The target was a phage tail assembly protein from Brucella.

Target sequence: MKTIQLDYPIEIDGKRIDALVLHRPKAKDMIAIGDHLPKIMALKDGDEDNAANMNADMFRAMVAFVGTLSDIGEVAAMELDFKDLIKGVEEATEVLGEPEASDGEEKTGA

Starting nanobody, numbered sequentially rather than by an antibody scheme: QVQLVESGGGLVQPGRSLRLSCAASGYISGISPRAWYRQAPGKQRELVASIHLFDITDYADSVKGRFTISRDNGKNTVYLQMNSLKPEDTAVYYCNVGSERYWGQGTQVTVSS

The two are predicted to dock like this:
């Protein structure tokens, strides 16, 4: 579980959200975001400066990804500042893609 | 498995510039943020600058307008251009990748007359 403080807190239905708490996905989470994963994973290969990746479909995928893995839902995630959404995506992809590495201590290069 | 090596630190006079480089060995995801932190003697390590997806950047208030973070994904390298250096910028500067996951060994920057 990883907590990200929002630079720009939001308010949804009188409830203040000032942090994202990203969790490890359950099977239901992967079903909910599965159709979005190919778009998100394309960013890992360094194509983020391609103008074709700066489109509404990509941003909807990001909203679904962050909203699901933080449990705030897509409606709340649509209200995030874009910088905060980006940081949420970055952390959420580490939760999905990291088989080891962060189990306690920092790693030193050999 | 990822090794980060900083370079470019040194002793300089106030008002001068330095450019730090951080070369990474091994694969770094295009999504992973890159950052520079610094730690002055007796102080906690603090974020100086970070660069994110779509080159969205953040800076500590104390360095805004003077420092610029950039990256070259083709060279697997992140940079920190430090202009108008002040004595309070004296610290060990650390390269970071992956939201505190990978750290370099640090490079000393000293700003003194």
């Amino acid at each position: 579980m990883k907590t990200i403080q929002l630079d720009y807190p939001i308010e949804i239905d009188g409830k203040r959200i000032d942090a994202l708490v990203l969790h490890r996905p359950k099977a239901k989470d992967m079903i909910a975001i599965g159709d979005h994963l190919p778009k998100i994973m394309a960013l890992k290969d360094g194509d983020e400066d391609n103008a074709a990746n700066m489109n509404a479909d990509m941003f909807r995928a990001m909203v679904a990804f962050v909203g699901t893995l933080s449990d705030i839902g897509e409606v709340a995630a649509m209200e995030l500042d874009f910088k905060d959404l980006i940081k949420g995506v970055e952390e959420a992809t580490e939760v999905l893609g990291e088989p080891e590495a962060s189990d306690g201590e920092e790693k030193t290069g050999a | 498995q990822v090794q980060l090596v900083e370079s470019g630190g040194g002793l300089v006079q106030p008002g001068r510039s330095l450019r730090l480089s951080c070369a990474a060995s091994g694969y770094i995801s295009g999504i992973s943020p890159r950052a520079w932190y610094r730690q002055a003697p007796g102080k906690q390590r603090e974020l100086v600058a970070s660069i994110h997806l779509f080159d969205i950047t953040d800076y500590a208030d104390s360095v805004k307008g003077r420092f610029t973070i950039s990256r070259d994904n083709g060279k697997n390298t992140v940079y920190l251009q430090m202009n108008s250096l002040k004595p309070e910028d004296t610290a060990v500067y650390y390269c970071n990748v992956g939201s505190e996951r990978y750290w370099g060994q640090g490079t000393q920057v000293t700003v003194s007359s």

All structures and changes in binding described here were computed; none was measured.

## Round 1

The edits were I31→P/R34→K/I56→L. In CDR1, I31 had rested against target L43, K44, E90 and T93, while R34 had no steady partner. In CDR2, I56 had touched target K83.

Predicted binding improved, and this variant became the incumbent. L56 spread across target F82, K83 and I86, and K34 formed a salt bridge with target D45. P31 kept target L43, though binder Y27 and G30 lost their hydrogen bonds to the target's K44 backbone. Broader hydrophobic packing and a new charge pair may have outweighed those losses, but no single edit could be credited.

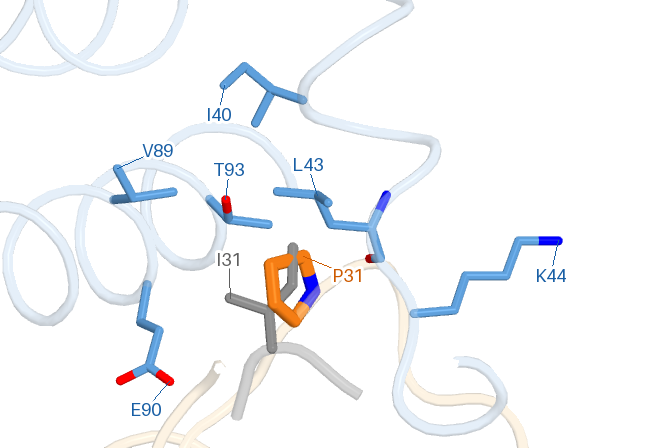
I31→P beside target L43, K44, E90 and T93, with the old side chain gray, the new one orange and target residues blue. These views use one predicted model apiece and draw its polar contacts as dashes; the discussion ignores those that don't recur across predictions.

## Round 2

G30→R/P33→R/H52→R put arginines into CDR1 and CDR2. G30 had only grazed the target, P33 had leaned on target E90, and H52 had contacted target K87 and E90, hydrogen-bonding to the latter.

The modelled interaction got weaker. R52 made a salt bridge with target E90, R30 reached target T93 and G97, and R33 made little contact. The binder shifted, however, losing the hydrogen bond from its T57 backbone to target K83 and the salt bridge from its D58 to target K87. Accommodating the added bulk probably cost more than the new contacts returned.

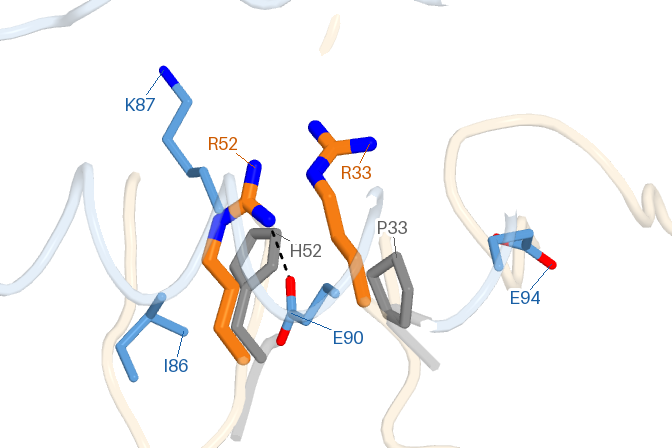
H52→R and P33→R with target I86, K87, E90 and E94.

## Round 3

Next came L53→Q/L56→P/Y102→S. L53, in CDR2, had packed against target I86 and hydrogen-bonded through its backbone to target E90. L56 had covered target F82, K83 and I86; Y102, in CDR3, had no lasting contact.

Computed binding went down sharply, and the binder could no longer be placed reliably. Removing two leucines from a hydrophobic patch, with proline possibly distorting CDR2, was a plausible cause.

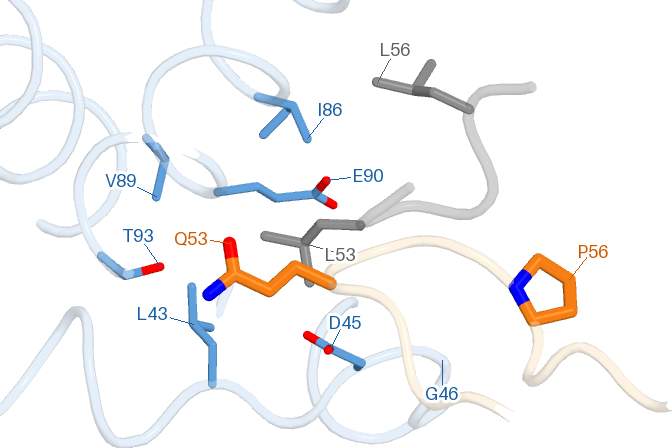
L53→Q and L56→P with target L43, I86, V89 and E90.

## Round 4

S32→R/K34→T/L56→A changed three contact residues. S32, in CDR1, had hydrogen-bonded to target E94, K34 had paired with target D45, and L56 had lain along the target helix bearing F82, K83 and I86.

Predicted binding was essentially unchanged, and the incumbent stayed. R32 gained a salt bridge with target E94 and a backbone hydrogen bond to target D45, whereas the shorter T34 and A56 hardly reached the target. Gains and losses may have cancelled.

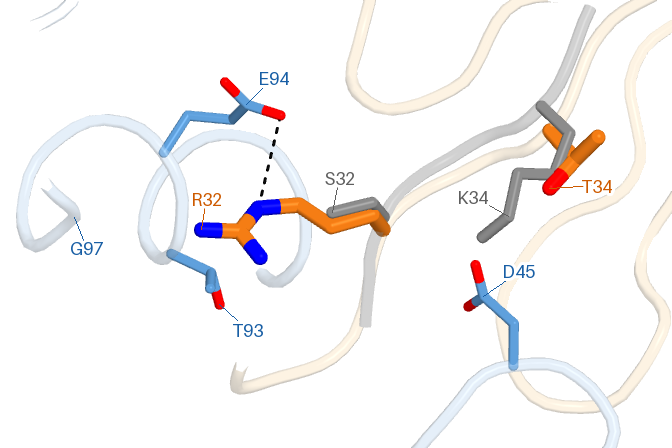
S32→R and K34→T with target D45, T93 and E94.

## Round 5

F54→P replaced a CDR2 ring that had nestled among target M54, F59, F82 and I86.

Predicted binding was far weaker, and no trustworthy arrangement of the complex emerged. Proline lacks the reach of phenylalanine and restricts the backbone, so it probably both vacated this hydrophobic pocket and disturbed the loop.

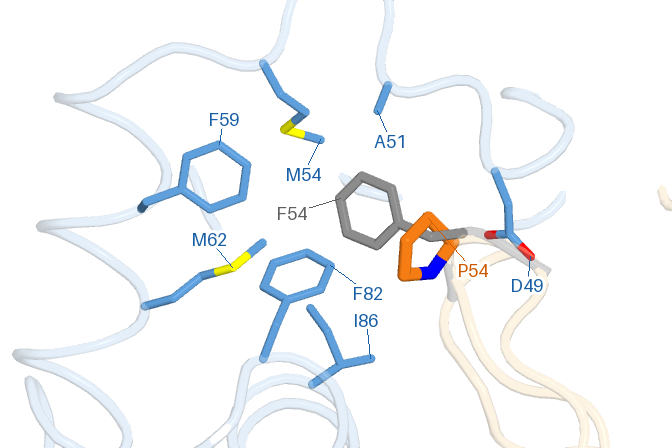
F54→P, laid onto the earlier design's pose, with target M54, F59, F82 and I86.

## Round 6

This round combined K34→R/F54→S/G98→A. K34 had bridged to target D45, F54 had occupied the hydrophobic pocket, and G98, in CDR3, had brushed target E94.

The modelled interaction got much weaker. R34 preserved the salt bridge and A98 remained peripheral, but S54 only skimmed target N50, A51 and M54, and binder N73 came off target D45. Loss of the aromatic packing looked the likeliest cause, although this round could not separate the edits.

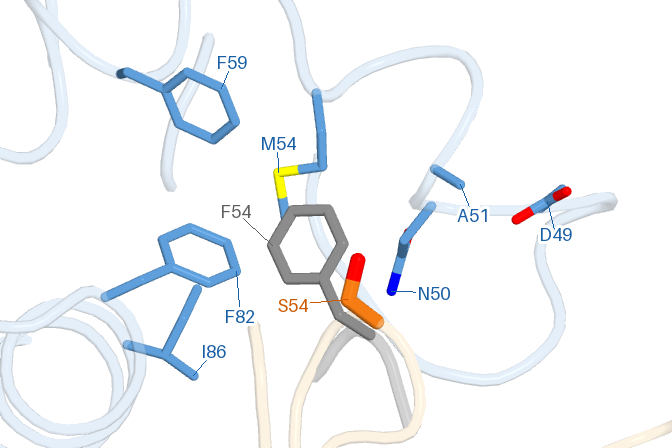
F54→S with target N50, A51, M54, F59, F82 and I86.

## Round 7

F54→S was then made alone, again removing the ring that had met target M54, F59, F82 and I86.

Computed binding went down. The binder shifted, and serine made only glancing contact with target M54 and F82, apparently too small and polar for the pocket. The drop was smaller than in round 6, a difference the contacts did not clearly explain.

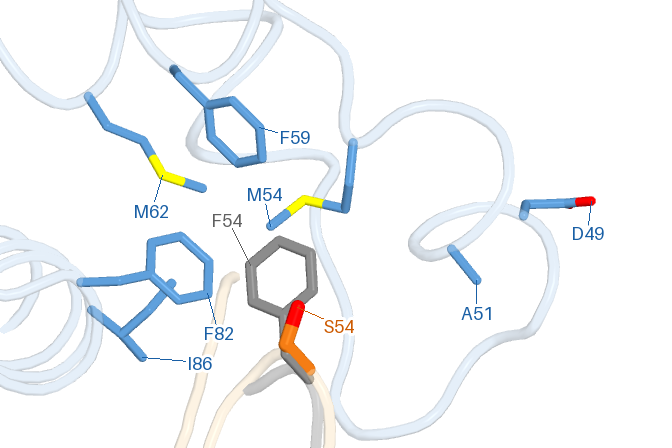
F54→S with target M54, F59, M62, F82 and I86.

## Round 8

S32→D placed an acid in CDR1, where serine had hydrogen-bonded to target E94.

The edit was predicted to diminish binding. D32 found no stable partner, binder T57 lost its hydrogen bond to target K83, and binder N73 left target D45. Repulsion from the target's E94 was a reasonable explanation, consistent with arginine having paired with that glutamate in round 4.

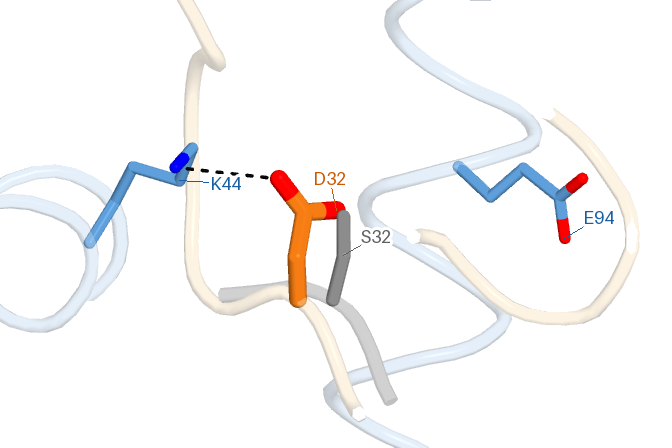
S32→D with target K44 and E94.

## Round 9

D55→E lengthened an acidic CDR2 side chain that had been just within reach of target E48.

Computed binding stayed about level, and the edit was not kept. E55 was equally marginal, though binder R71 gained packing against target D45. With the charge conserved at the edge of the interface, an extra methylene seemed to matter little.

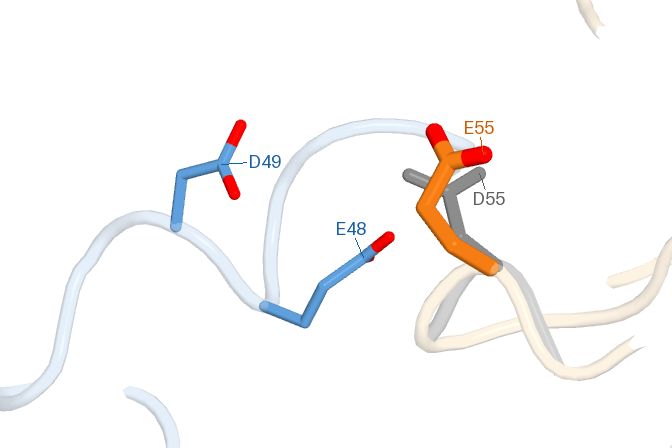
D55→E with target E48 and D49.

## Round 10

G98→A added a methyl group in CDR3, where glycine had lightly touched target E94.

The modelled interaction was about as strong as before, so the incumbent stood. Alanine still scarcely met the target. Elsewhere, binder S29 gained a hydrogen bond to the target's M41 backbone and binder P31 reached target E90, without evident benefit.

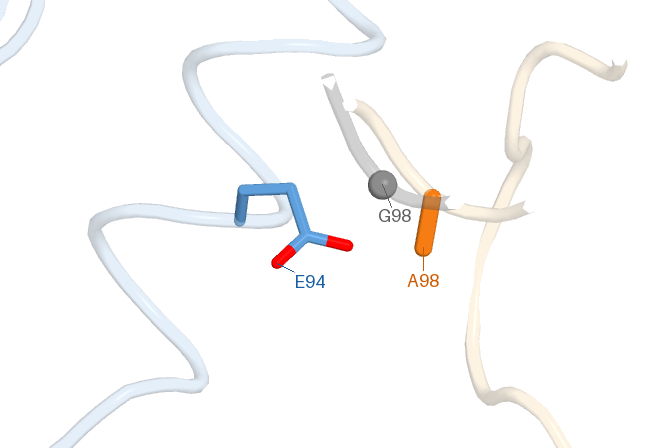
G98→A with target E94.

## Round 11

P31→K exchanged the rigid CDR1 residue resting on target L43 for a long, flexible, positive one.

Predicted binding was reduced. Yet K31 hydrogen-bonded to the target backbone at M41 and L43 and packed against target L43 and T93, so the contacts alone did not explain the result. The binder shifted, and losing proline's restraint on the loop may have outweighed the added bonds.

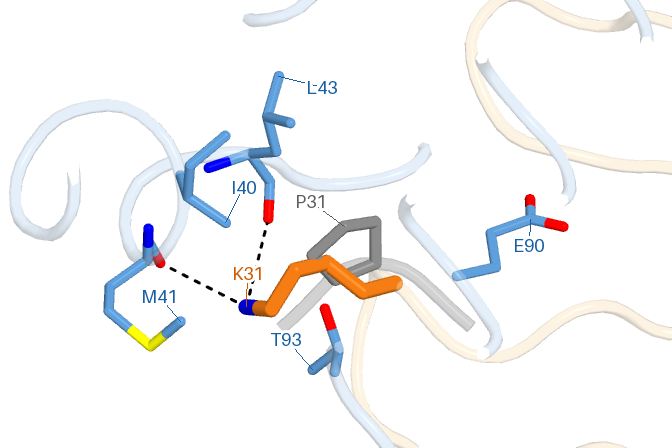
P31→K with target M41, L43 and T93.

## Round 12

The edits were P33→S/L53→S/F54→L. P33 had touched target E90, L53 had packed against target I86, and F54 had filled the neighbouring pocket.

Computed binding fell. S33 made little contact, while S53 kept the backbone hydrogen bond to target E90 and added another, but gave up target I86. L54 met target E48, M54, F82 and I86, missing F59. A smaller hydrophobic surface on CDR2 probably contributed, though the individual effects remained unresolved.

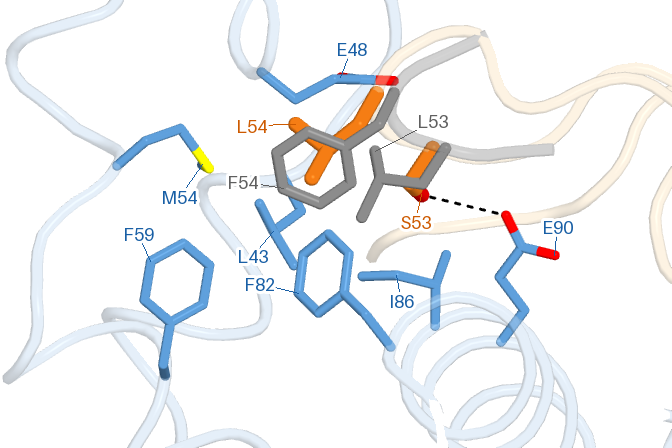
F54→L and L53→S with target E48, M54, F59, F82, I86 and E90.

## Round 13

F54→N substituted an amide for the ring lying against target M54, F59, F82 and I86.

The result was weaker predicted binding. N54 touched target D47 and M54 but none of the other pocket residues. The binder moved, and its T57 lost the hydrogen bond to target K83. Together with serine and proline, asparagine suggested that this site preferred a large nonpolar side chain.

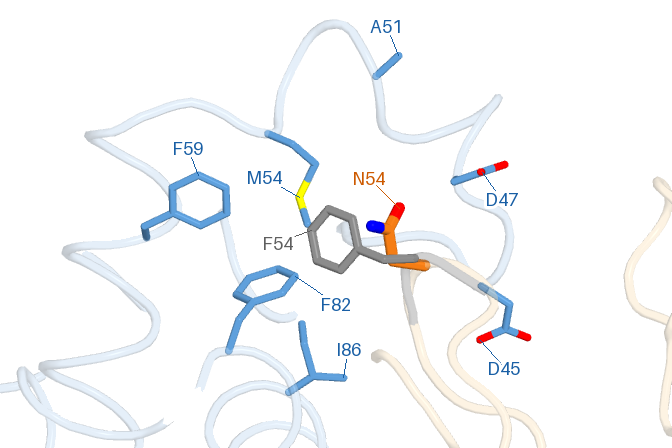
F54→N with target D47, M54, F59, F82 and I86.

## Round 14

P33→R, part of round 2, was tried by itself. The CDR1 proline had sat against target E90.

Computed binding went up, making this the new incumbent. R33 only grazed target E90 and E91, while binder S29 gained a hydrogen bond to the target's M41 backbone. Direct contacts explained little; attraction to the acidic helix or a resettling of CDR1 may have helped. The loss in round 2 therefore probably involved the other arginines, alone or in combination with this one.

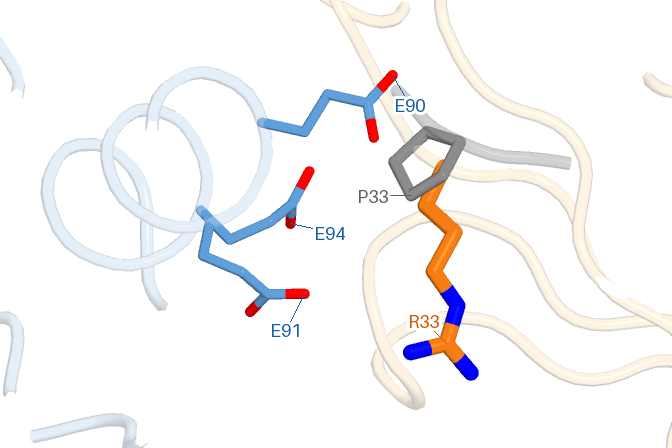
P33→R with target E90, E91 and E94.

## Round 15

R33→S/H52→Y/D55→G followed. R33 had hovered near target E90 and E91, H52 had contacted target K87 and hydrogen-bonded to E90, and D55 had brushed target E48.

Predicted binding was weaker than the incumbent's. Y52 retained the packing but not the hydrogen bond, S33 gained a backbone hydrogen bond to target E90, and G55 had no steady partner. Binder L53 also came away from target E48 and I86, and binder S29 from target M41. The lost positive charge, the missing histidine bond and a looser CDR2 could each have contributed.

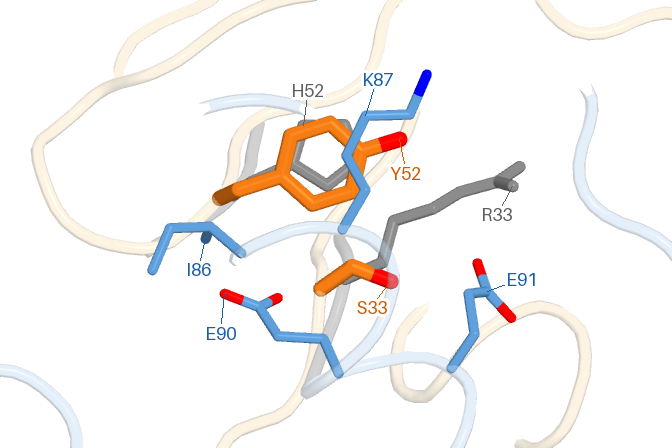
H52→Y and R33→S with target K87, E90 and E91.

## Round 16

L53→Y enlarged a CDR2 residue that had lain against target E48 and I86, its backbone hydrogen-bonded to target E90.

The modelled interaction got stronger, and the edit was kept. Y53 held the backbone bond and left target I86, packing against target L43, K44, E48 and M54 and hydrogen-bonding to the K44 backbone. Binder P31 traded target I40 for V89. Tyrosine likely suited this partly polar surface by offering both a broad ring and a hydroxyl.

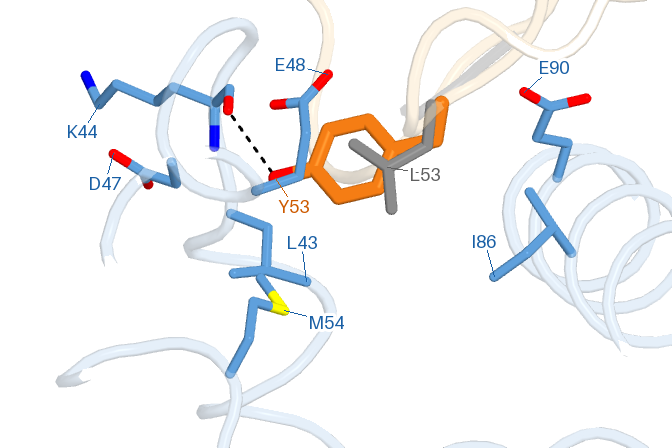
L53→Y with target L43, K44, E48, M54 and E90.

## The resulting design

The best design carried I31→P/P33→R/R34→K/L53→Y/I56→L, and its predicted binding was far stronger than that of the starting nanobody.

Final sequence: QVQLVESGGGLVQPGRSLRLSCAASGYISGPSRKAWYRQAPGKQRELVASIHYFDLTDYADSVKGRFTISRDNGKNTVYLQMNSLKPEDTAVYYCNVGSERYWGQGTQVTVSS

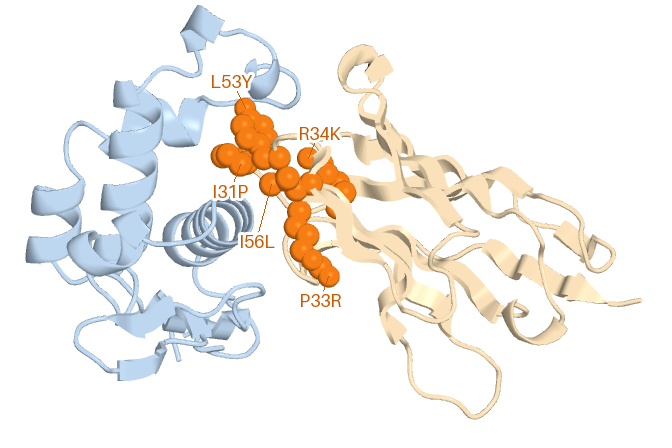
The final complex, with the target pale blue, the binder pale orange and side chains that differ from the start as orange spheres.

## What the predictions favored

The predictions favored a hydrophobic centre on CDR2. Phenylalanine at binder position 54 filled the pocket of target M54, F59, F82 and I86, and every variant lacking it fared worse. Tyrosine at 53 reached the target loop around L43 and K44. Leucine at 56 covered the adjacent helix, though its benefit was never isolated. In CDR1, proline was preferred to lysine at 31, and arginine to proline at 33.

Around that centre, the favored design matched the target's charges. Binder K34 paired with target D45, framework R71 with target D45 and E48, R101 with target E94 and E98, and D58 with target K83 and K87. Binder H52 hydrogen-bonded to target E90, and the T57 backbone to target K83. None of these was tested singly.

The changes to avoid were smaller or polar residues at binder position 54, proline in the hydrophobic stretch of CDR2, and an acid at 32. Positive charge was no general remedy for this acidic surface: the variants that added it while shifting the binder gained contacts but lost predicted binding.